# Recognizing a mixed hydrophobic and charged surface on a sulfhydryl oxidase

A surface that interleaves hydrocarbon with charge poses a problem: a binder must cover the nonpolar groups without stranding the charged ones away from water. The site studied here, on a sulfhydryl oxidase from Heterotrichida, was of this kind, with isoleucines and methionines set among lysines and aspartates. All structures and outcomes were computed rather than measured, so every effect on binding should be read as a prediction.

Target sequence: MECPLSKPEVGNGTWHLLHTITAYYPDSPTDKDKSHYQEFFTTFPYVYPCRPCAHNFQKLVQENPPILDSRITLSIWLCKMHNIVNKMLDKNEFKCTMKELDMRWKRGPSECYETSPSELDIVY

Starting binder, 67 residues: QDFNYELDALLDLFLDDEFLEYLGRIDRATFRRLFDFFAFDFDPEIRREADELFDELYRESRRRYNQ

This is the structural model for those sequences.
Amino acid sequence: MECPLSKPEVGNGTWHLLHTITAYYPDSPTDKDKSHYQEFFTTFPYVYPCRPCAHNFQKLVQENPPILDSRITLSIWLCKMHNIVNKMLDKNEFKCTMKELDMRWKRGPSECYETSPSELDIVY
Amino acid sequence: QDFNYELDALLDLFLDDEFLEYLGRIDRATFRRLFDFFAFDFDPEIRREADELFDELYRESRRRYNQ
């Protein structure tokens, strides 16, 4: 039986989901697309299962609304939001160019197409 | 490391070929607001350095867009 994810694991998975969402946002969004994604990013923090974390992100989104013009602007917007949160948590920041974002969240390096069994075993 | 990662990342972003397609279509005031958004959490010294480079960055961005 698998254990539930820890709070850091949920956080990492949440960022992965959000970046995937922005990576597949339309290049030429309709007004309905913009409305749906605006609602999503403003509402999501209210249901996220860490109230202090969600409150900080909610405030950031209110002060810095999503830039919904295109996939490029939305992806770059989320990248900056993520870096703001990482800076608060004393974590590494990422480059926000589209090359870096597509490599990380949409396409990946060639290794992702052949899953390697990784990790060193720690002696039991 | 002898260079500022935040300033370099900002410059790399604002000269990125795909972002240039968007940046080339907006006016200077909107360009400035995006610049300020990406720089809002810089340390004061780094922010001053970024602000001193704004005009050159804007001109270089426009030059690359028009190529």

Each design was built on, and compared with, the best one so far, called the baseline. In what follows, residues numbered up to 41 belong to the binder, and those from 60 upward to the target.

## The lysine edge

The first design, Asp41Trp, changed a binder loop residue that formed salt bridges with the target's Lys80 and Lys87. It produced much weaker predicted binding and was set aside. No reliable complex emerged, probably because a bulky, neutral indole could not replace a carboxylate between positive charges.

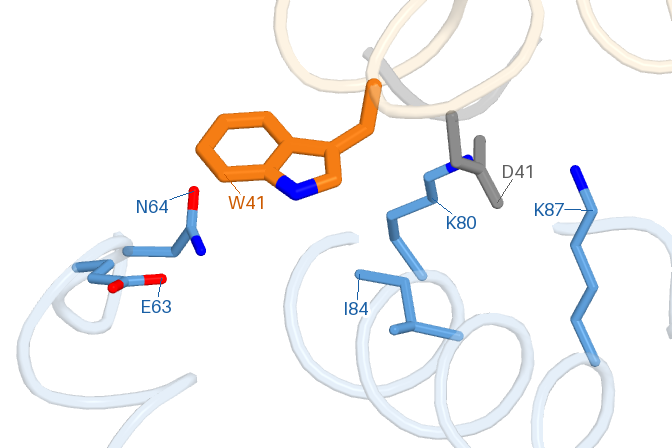
Asp41Trp overlaid on the earlier pose near Lys80, Ile84 and Lys87, with the old side chain gray, the new one orange and target residues blue. These views use one predicted model apiece and draw its polar contacts as dashes; some don't hold up in repeat predictions, and the text doesn't count them.

Phe38Lys altered a residue of the binder's third helix that lay against the target's Ile76 and Lys80. The mutation was predicted to make it bind far worse and was not kept. The binder's placement became uncertain; a positive charge was presumably ill suited to covering an isoleucine beside another lysine.

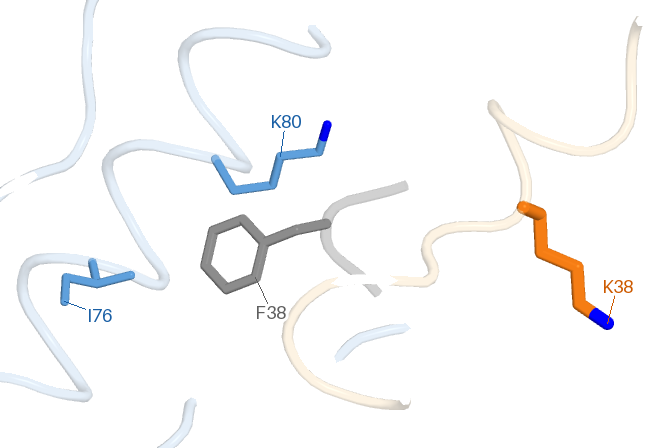
Phe38Lys overlaid on the earlier pose, with target Ile76 and Lys80.

## The patch around Met98

Asp16Pro fell in the loop between the binder's first and second helices, where the aspartate only grazed the target's Thr97 and Met98. The variant was predicted to lower affinity and was dropped. It had no well-defined bound position. Such faint contacts explained little, although proline may have distorted the loop.

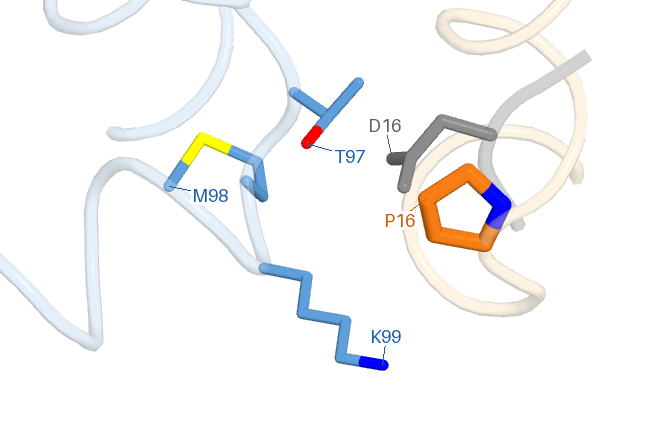
Asp16Pro beside target Thr97, Met98 and Lys99.

Leu13Ile and Glu18Gln came together. Leu13, in the first helix, touched the target's Ile76, while Glu18, in the second, lay against Ile72 and Met98, close to the like charge of Asp102. This variant was expected to associate more readily and became the baseline. Ile13 now met Cys96 and Gln18 stayed on Met98, though the binder's Asp12 lost its salt bridge to Lys95. Relief of repulsion from Asp102 was a plausible reason, but neither mutation was tested alone.

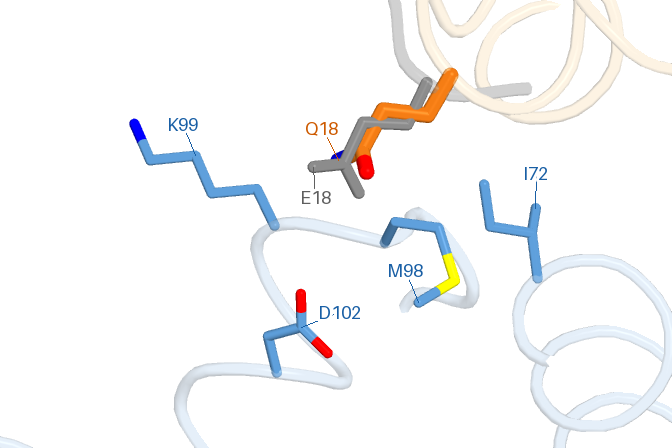
Glu18Gln among target Ile72, Met98, Lys99 and Asp102.

## The Asp69 and Lys80 flanks

The next design paired Tyr22Asn with Asp41Gln. Tyr22, in the second helix, rested on the target's Asp69 and Thr73, and Asp41 still bridged Lys80 and Lys87. The computed effect on affinity was severely detrimental, and the pair was discarded. No convincing complex formed. Loss of the ring, of the charge or of both could have been responsible.

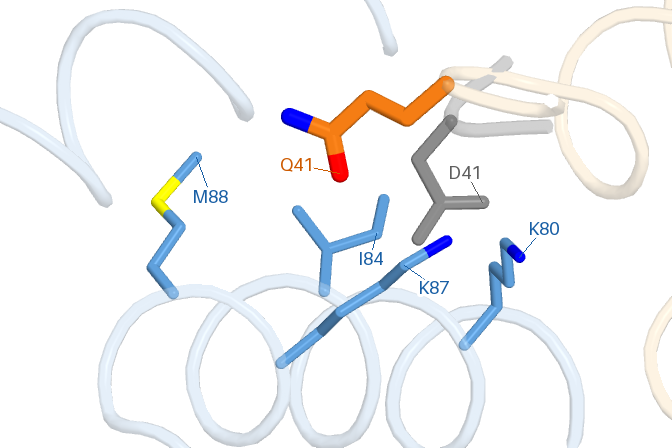
Asp41Gln overlaid on the earlier pose, with target Lys80, Ile84 and Lys87.

Asp41Glu lengthened that same lysine-bridging side chain by a methylene. Once it was introduced, the protein became a weaker binder in the model, so aspartate stayed. Glu41 kept the salt bridge with the target's Lys80 but lost both the bridge and a backbone hydrogen bond to Lys87. Charge alone seemed insufficient; the reach of the carboxylate apparently mattered too.

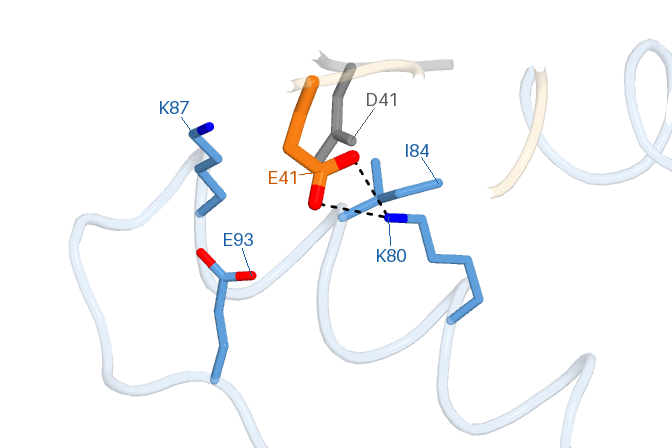
Asp41Glu with target Lys80, Ile84, Lys87 and Glu93.

Leu34Tyr changed a third-helix residue that touched the target's Ile67. It produced tighter predicted binding and joined the baseline. Tyr34 retained Ile67, reached Thr73 and hydrogen-bonded to Asp69. Elsewhere, the binder's Ile13 met Ile76, and Asp16 settled onto Met98 and bonded to the Lys99 backbone. Tyrosine probably suited this mixed patch because its ring covered nonpolar surface while its hydroxyl served the carboxylate.

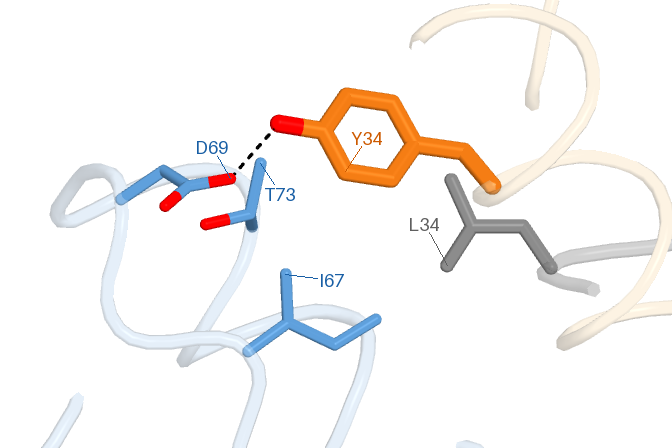
Leu34Tyr with target Ile67, Asp69 and Thr73.

## The Lys99 rim and the Ile84 patch

Gln18His replaced an amide that by then lay on the target's Met98 and hydrogen-bonded to Asp102. It was predicted to make the binder bind worse, and glutamine was retained. His18 touched Met98 and Lys99 but made no bond to Asp102, and the binder's Asp16 slipped off Met98. The stiffer ring may have been unable to place a donor where the flexible amide had.

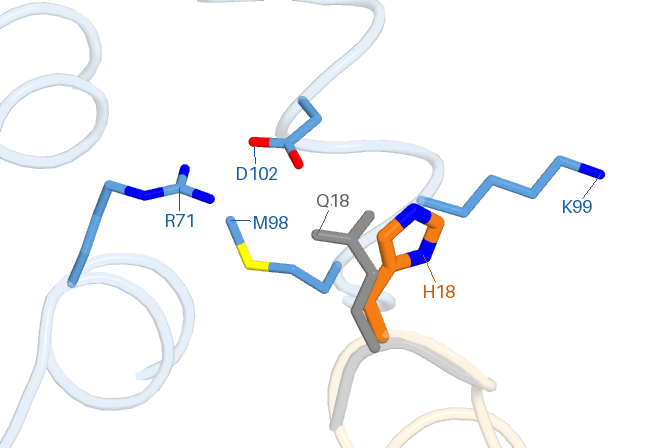
Gln18His among target Arg71, Met98, Lys99 and Asp102.

Asp16Gly was combined with Phe40Leu. Asp16 lay against the target's Thr97 and Met98 and bonded to the Lys99 backbone; Phe40, in the third helix, covered Asn64, Lys80, Met81 and Ile84. The variant was computed to lower affinity sharply and was rejected. It could not be placed reliably. A looser loop and a smaller hydrophobic side chain were both possible causes.

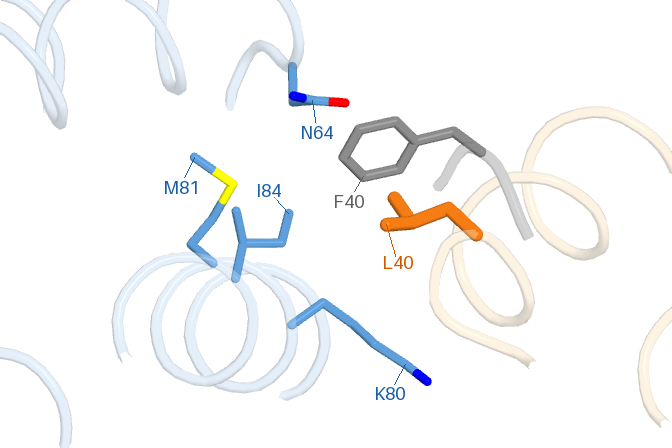
Phe40Leu with target Asn64, Lys80, Met81 and Ile84.

Asp16Asn exchanged the carboxylate at that Thr97–Lys99 contact for an amide of similar size. The variant was expected to associate far less readily and was not adopted. Asn16 had no lasting contact with the target, and the binder's Gln18 lost Met98 and Asp102, although new packing appeared elsewhere. A charged carboxylate, being the stronger acceptor for a backbone NH, may have secured this whole rim.

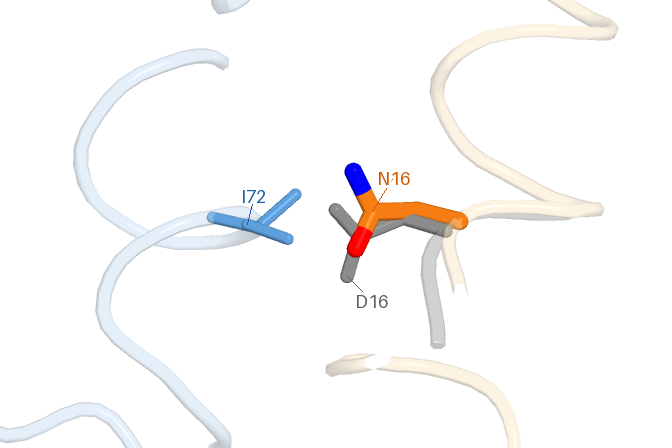
Asp16Asn near target Ile72, with the earlier binder overlaid on the new pose.

## The surface around Ile72 and Ile76

Tyr22Phe removed the hydroxyl from a binder ring that now rested on the target's Ser70 and Thr73. The predicted effect on affinity was detrimental, so tyrosine stayed. Phe22 kept those neighbors and added Ile72, while the binder's Gln18 gained a bond to Arg71 and Phe38 lost its packing against Lys80. These contacts offered no clear explanation, since the hydroxyl had no steady target partner in this baseline.

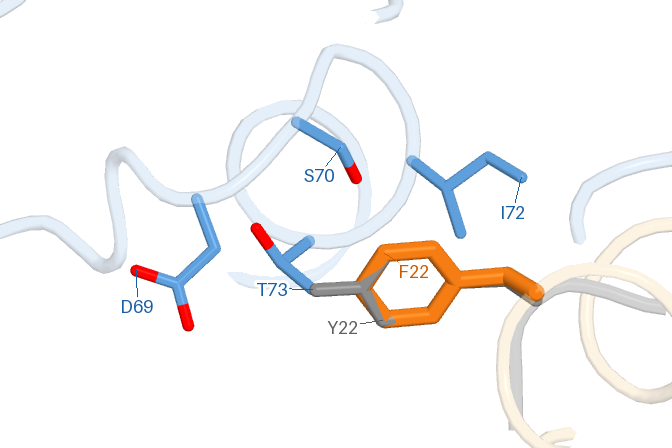
Tyr22Phe with target Asp69, Ser70, Ile72 and Thr73.

Phe19His changed a second-helix residue lying across the target's Ile72 and Ile76. With it in place, the protein was modeled as a much weaker binder, and the baseline stood. No dependable pose was found. The isoleucine side chains offered no hydrogen-bond partners, so burying a polar imidazole against them was probably costly.

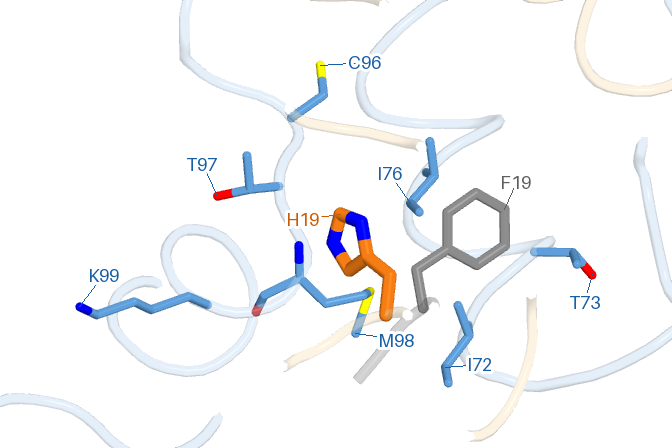
Phe19His overlaid on the earlier pose, with target Ile72, Thr73, Ile76 and Met98.

Phe38Leu revisited the binder position against the target's Ile76 and Lys80. It produced tighter predicted binding and was carried forward. Leu38 preserved that packing and the backbone hydrogen bond with Lys80, while Gln18 gained a bond to Arg71. Taken with the lysine variant, this suggested a need for a nonpolar side chain, though not a ring. The local contacts did not reveal why leucine was preferred.

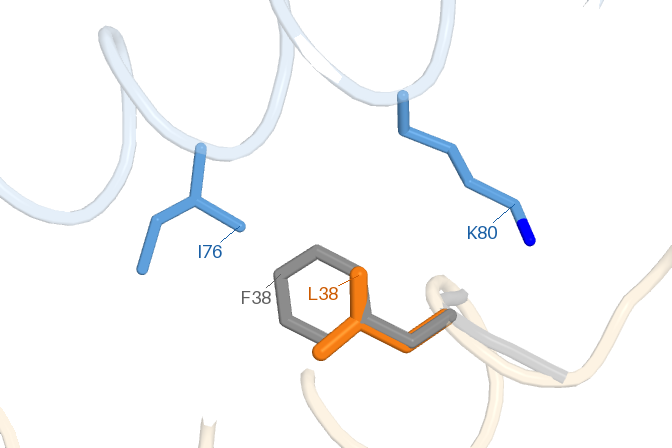
Phe38Leu against target Ile76 and Lys80.

Gln18Phe and Phe19Val altered neighbors: Gln18 bonded to the target's Arg71 and Asp102 and touched Met98, while Phe19 covered Ile72 and Ile76. Together they were predicted to make the binder bind far worse, and neither was kept. Phe18 met Met98 and Lys99 without hydrogen bonds, Val19 touched only Met98, and Leu38 lost its packing. Both polar pairing and isoleucine coverage had gone, so the cost could not be apportioned.

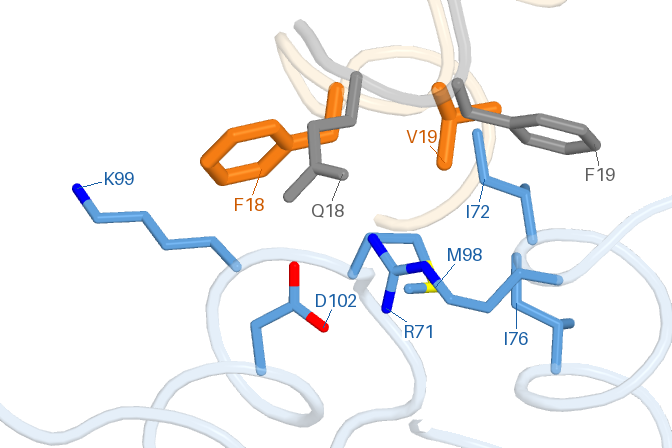
Gln18Phe and Phe19Val with target Arg71, Ile72, Ile76, Met98 and Asp102.

## The hydrophobic center and its margins

Asp16Glu came with Phe37Arg. Asp16 held the target's Thr97–Lys99 stretch, and Phe37, in the third helix, nestled among Asn64, Ile67, Trp77, Lys80 and Met81. The variant was computed to be strongly affinity-lowering and was discarded. Glu16 reproduced the aspartate's contacts, whereas Arg37 hydrogen-bonded to Asn64 and the Pro65 backbone and abandoned Trp77, Lys80 and Met81. Lost hydrophobic packing seemed the likelier cause, though neither mutation was isolated.

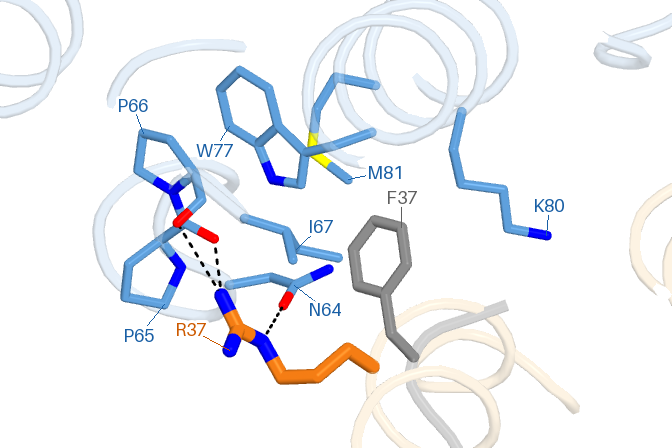
Phe37Arg with target Asn64, Pro65, Ile67, Trp77, Lys80 and Met81.

Phe19Met and Leu23Ile changed, respectively, the ring over the target's Ile72 and Ile76 and a second-helix residue with no regular target contact. The variant was expected to associate about as readily as the baseline, which remained in place. Met19 only brushed the isoleucines, and Ile23 stayed clear of the target. Set beside histidine and valine, methionine suggested that a sizable nonpolar side chain could suffice at position 19.

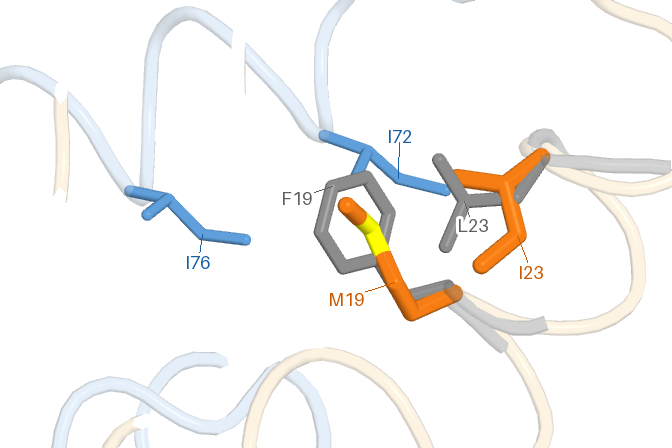
Phe19Met and Leu23Ile with target Ile72 and Ile76.

Gln1Asn shortened the binder's N-terminal residue, which had no persistent contact with the target. Essentially no effect on affinity was predicted, and the baseline was unchanged. Asn1 was equally uninvolved, as seemed reasonable for a conservative change outside the interface.

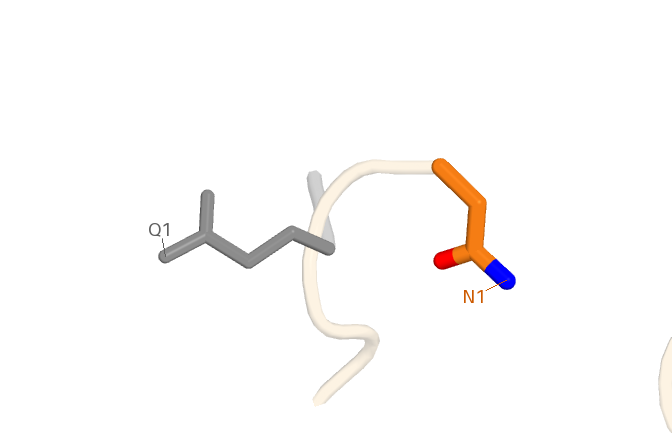
Gln1Asn, with the earlier binder overlaid on the new pose and no target residue near enough to draw.

Tyr34Gln was paired with Asp41Gly. Tyr34 spanned the target's Ile67, Thr73 and Asp69, while Asp41 by now bridged only to Lys80. Once both were introduced, the protein became a far weaker binder in the model, and they were dropped. Gln34 scarcely reached Ile67, and Gly41 offered only a backbone hydrogen bond with Lys87. The binder's Tyr22 took up a bond to Asp69, which apparently could not offset the combined loss of ring and salt bridge.

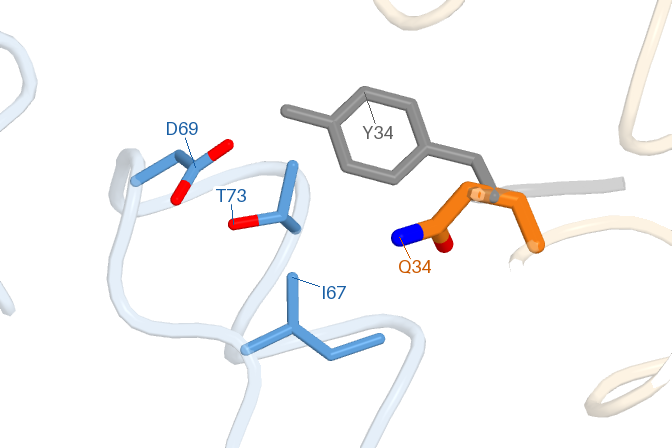
Tyr34Gln with target Ile67, Asp69 and Thr73.

Phe40Trp enlarged the binder ring that covered the target's Asn64, Lys80, Met81 and Ile84. It produced weaker predicted binding, so phenylalanine was retained. Trp40 kept Asn64 and Ile84 and reached Leu60, but left Lys80 and Met81. The indole was probably too large to sit where the phenyl ring had.

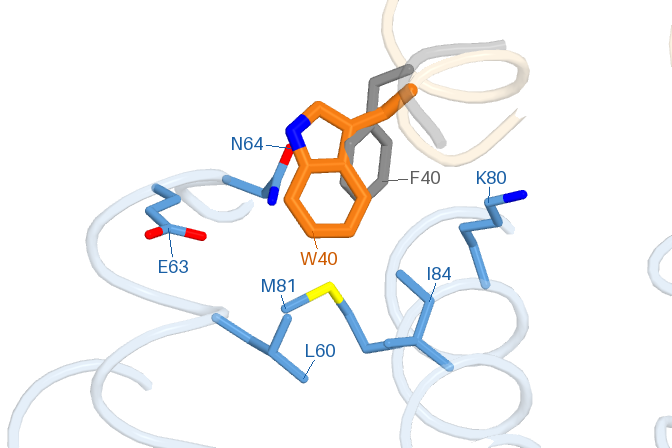
Phe40Trp with target Leu60, Asn64, Lys80, Met81 and Ile84.

## The assembled interface

The best design carried Leu13Ile, Glu18Gln, Leu34Tyr and Phe38Leu. It was predicted to bind far better than the starting binder, with a confidently modeled interface.

Final sequence: QDFNYELDALLDIFLDDQFLEYLGRIDRATFRRYFDFLAFDFDPEIRREADELFDELYRESRRRYNQ

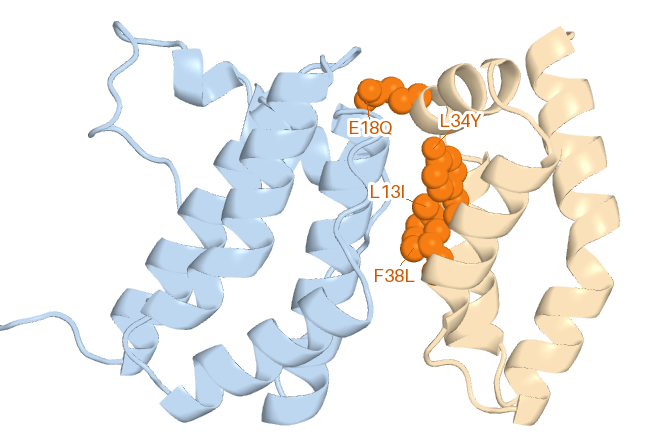
The whole final complex, with the target pale blue, the binder pale orange and the side chains changed from the start as orange spheres.

The predictions favored a nonpolar center on the binder. Phe37 lay against the target's Trp77 and Met81, and Phe40, preferred to tryptophan, against Met81 and Ile84. Ile13, Phe19 and Leu38 gathered around Ile76. Leucine was preferred to phenylalanine at 38, and methionine appeared tolerable at 19.

Around that center, the predictions favored closely matched polar groups: aspartate at binder position 16 for the target's Lys99 backbone, glutamine at 18 for Arg71 and Asp102, and aspartate at 41 for Lys80. Tyrosine was favored at 34, where it combined packing with a bond to Asp69, and, for less evident reasons, at 22.

They argued against charged or polar side chains at 19 and 38, and probably at 37, against rings at 18, and against neutralizing Asp16 or lengthening Asp41. Even small changes at the rim could be costly, so the designs predicted to bind best matched the charge and reach of each polar group while keeping the hydrophobic center covered.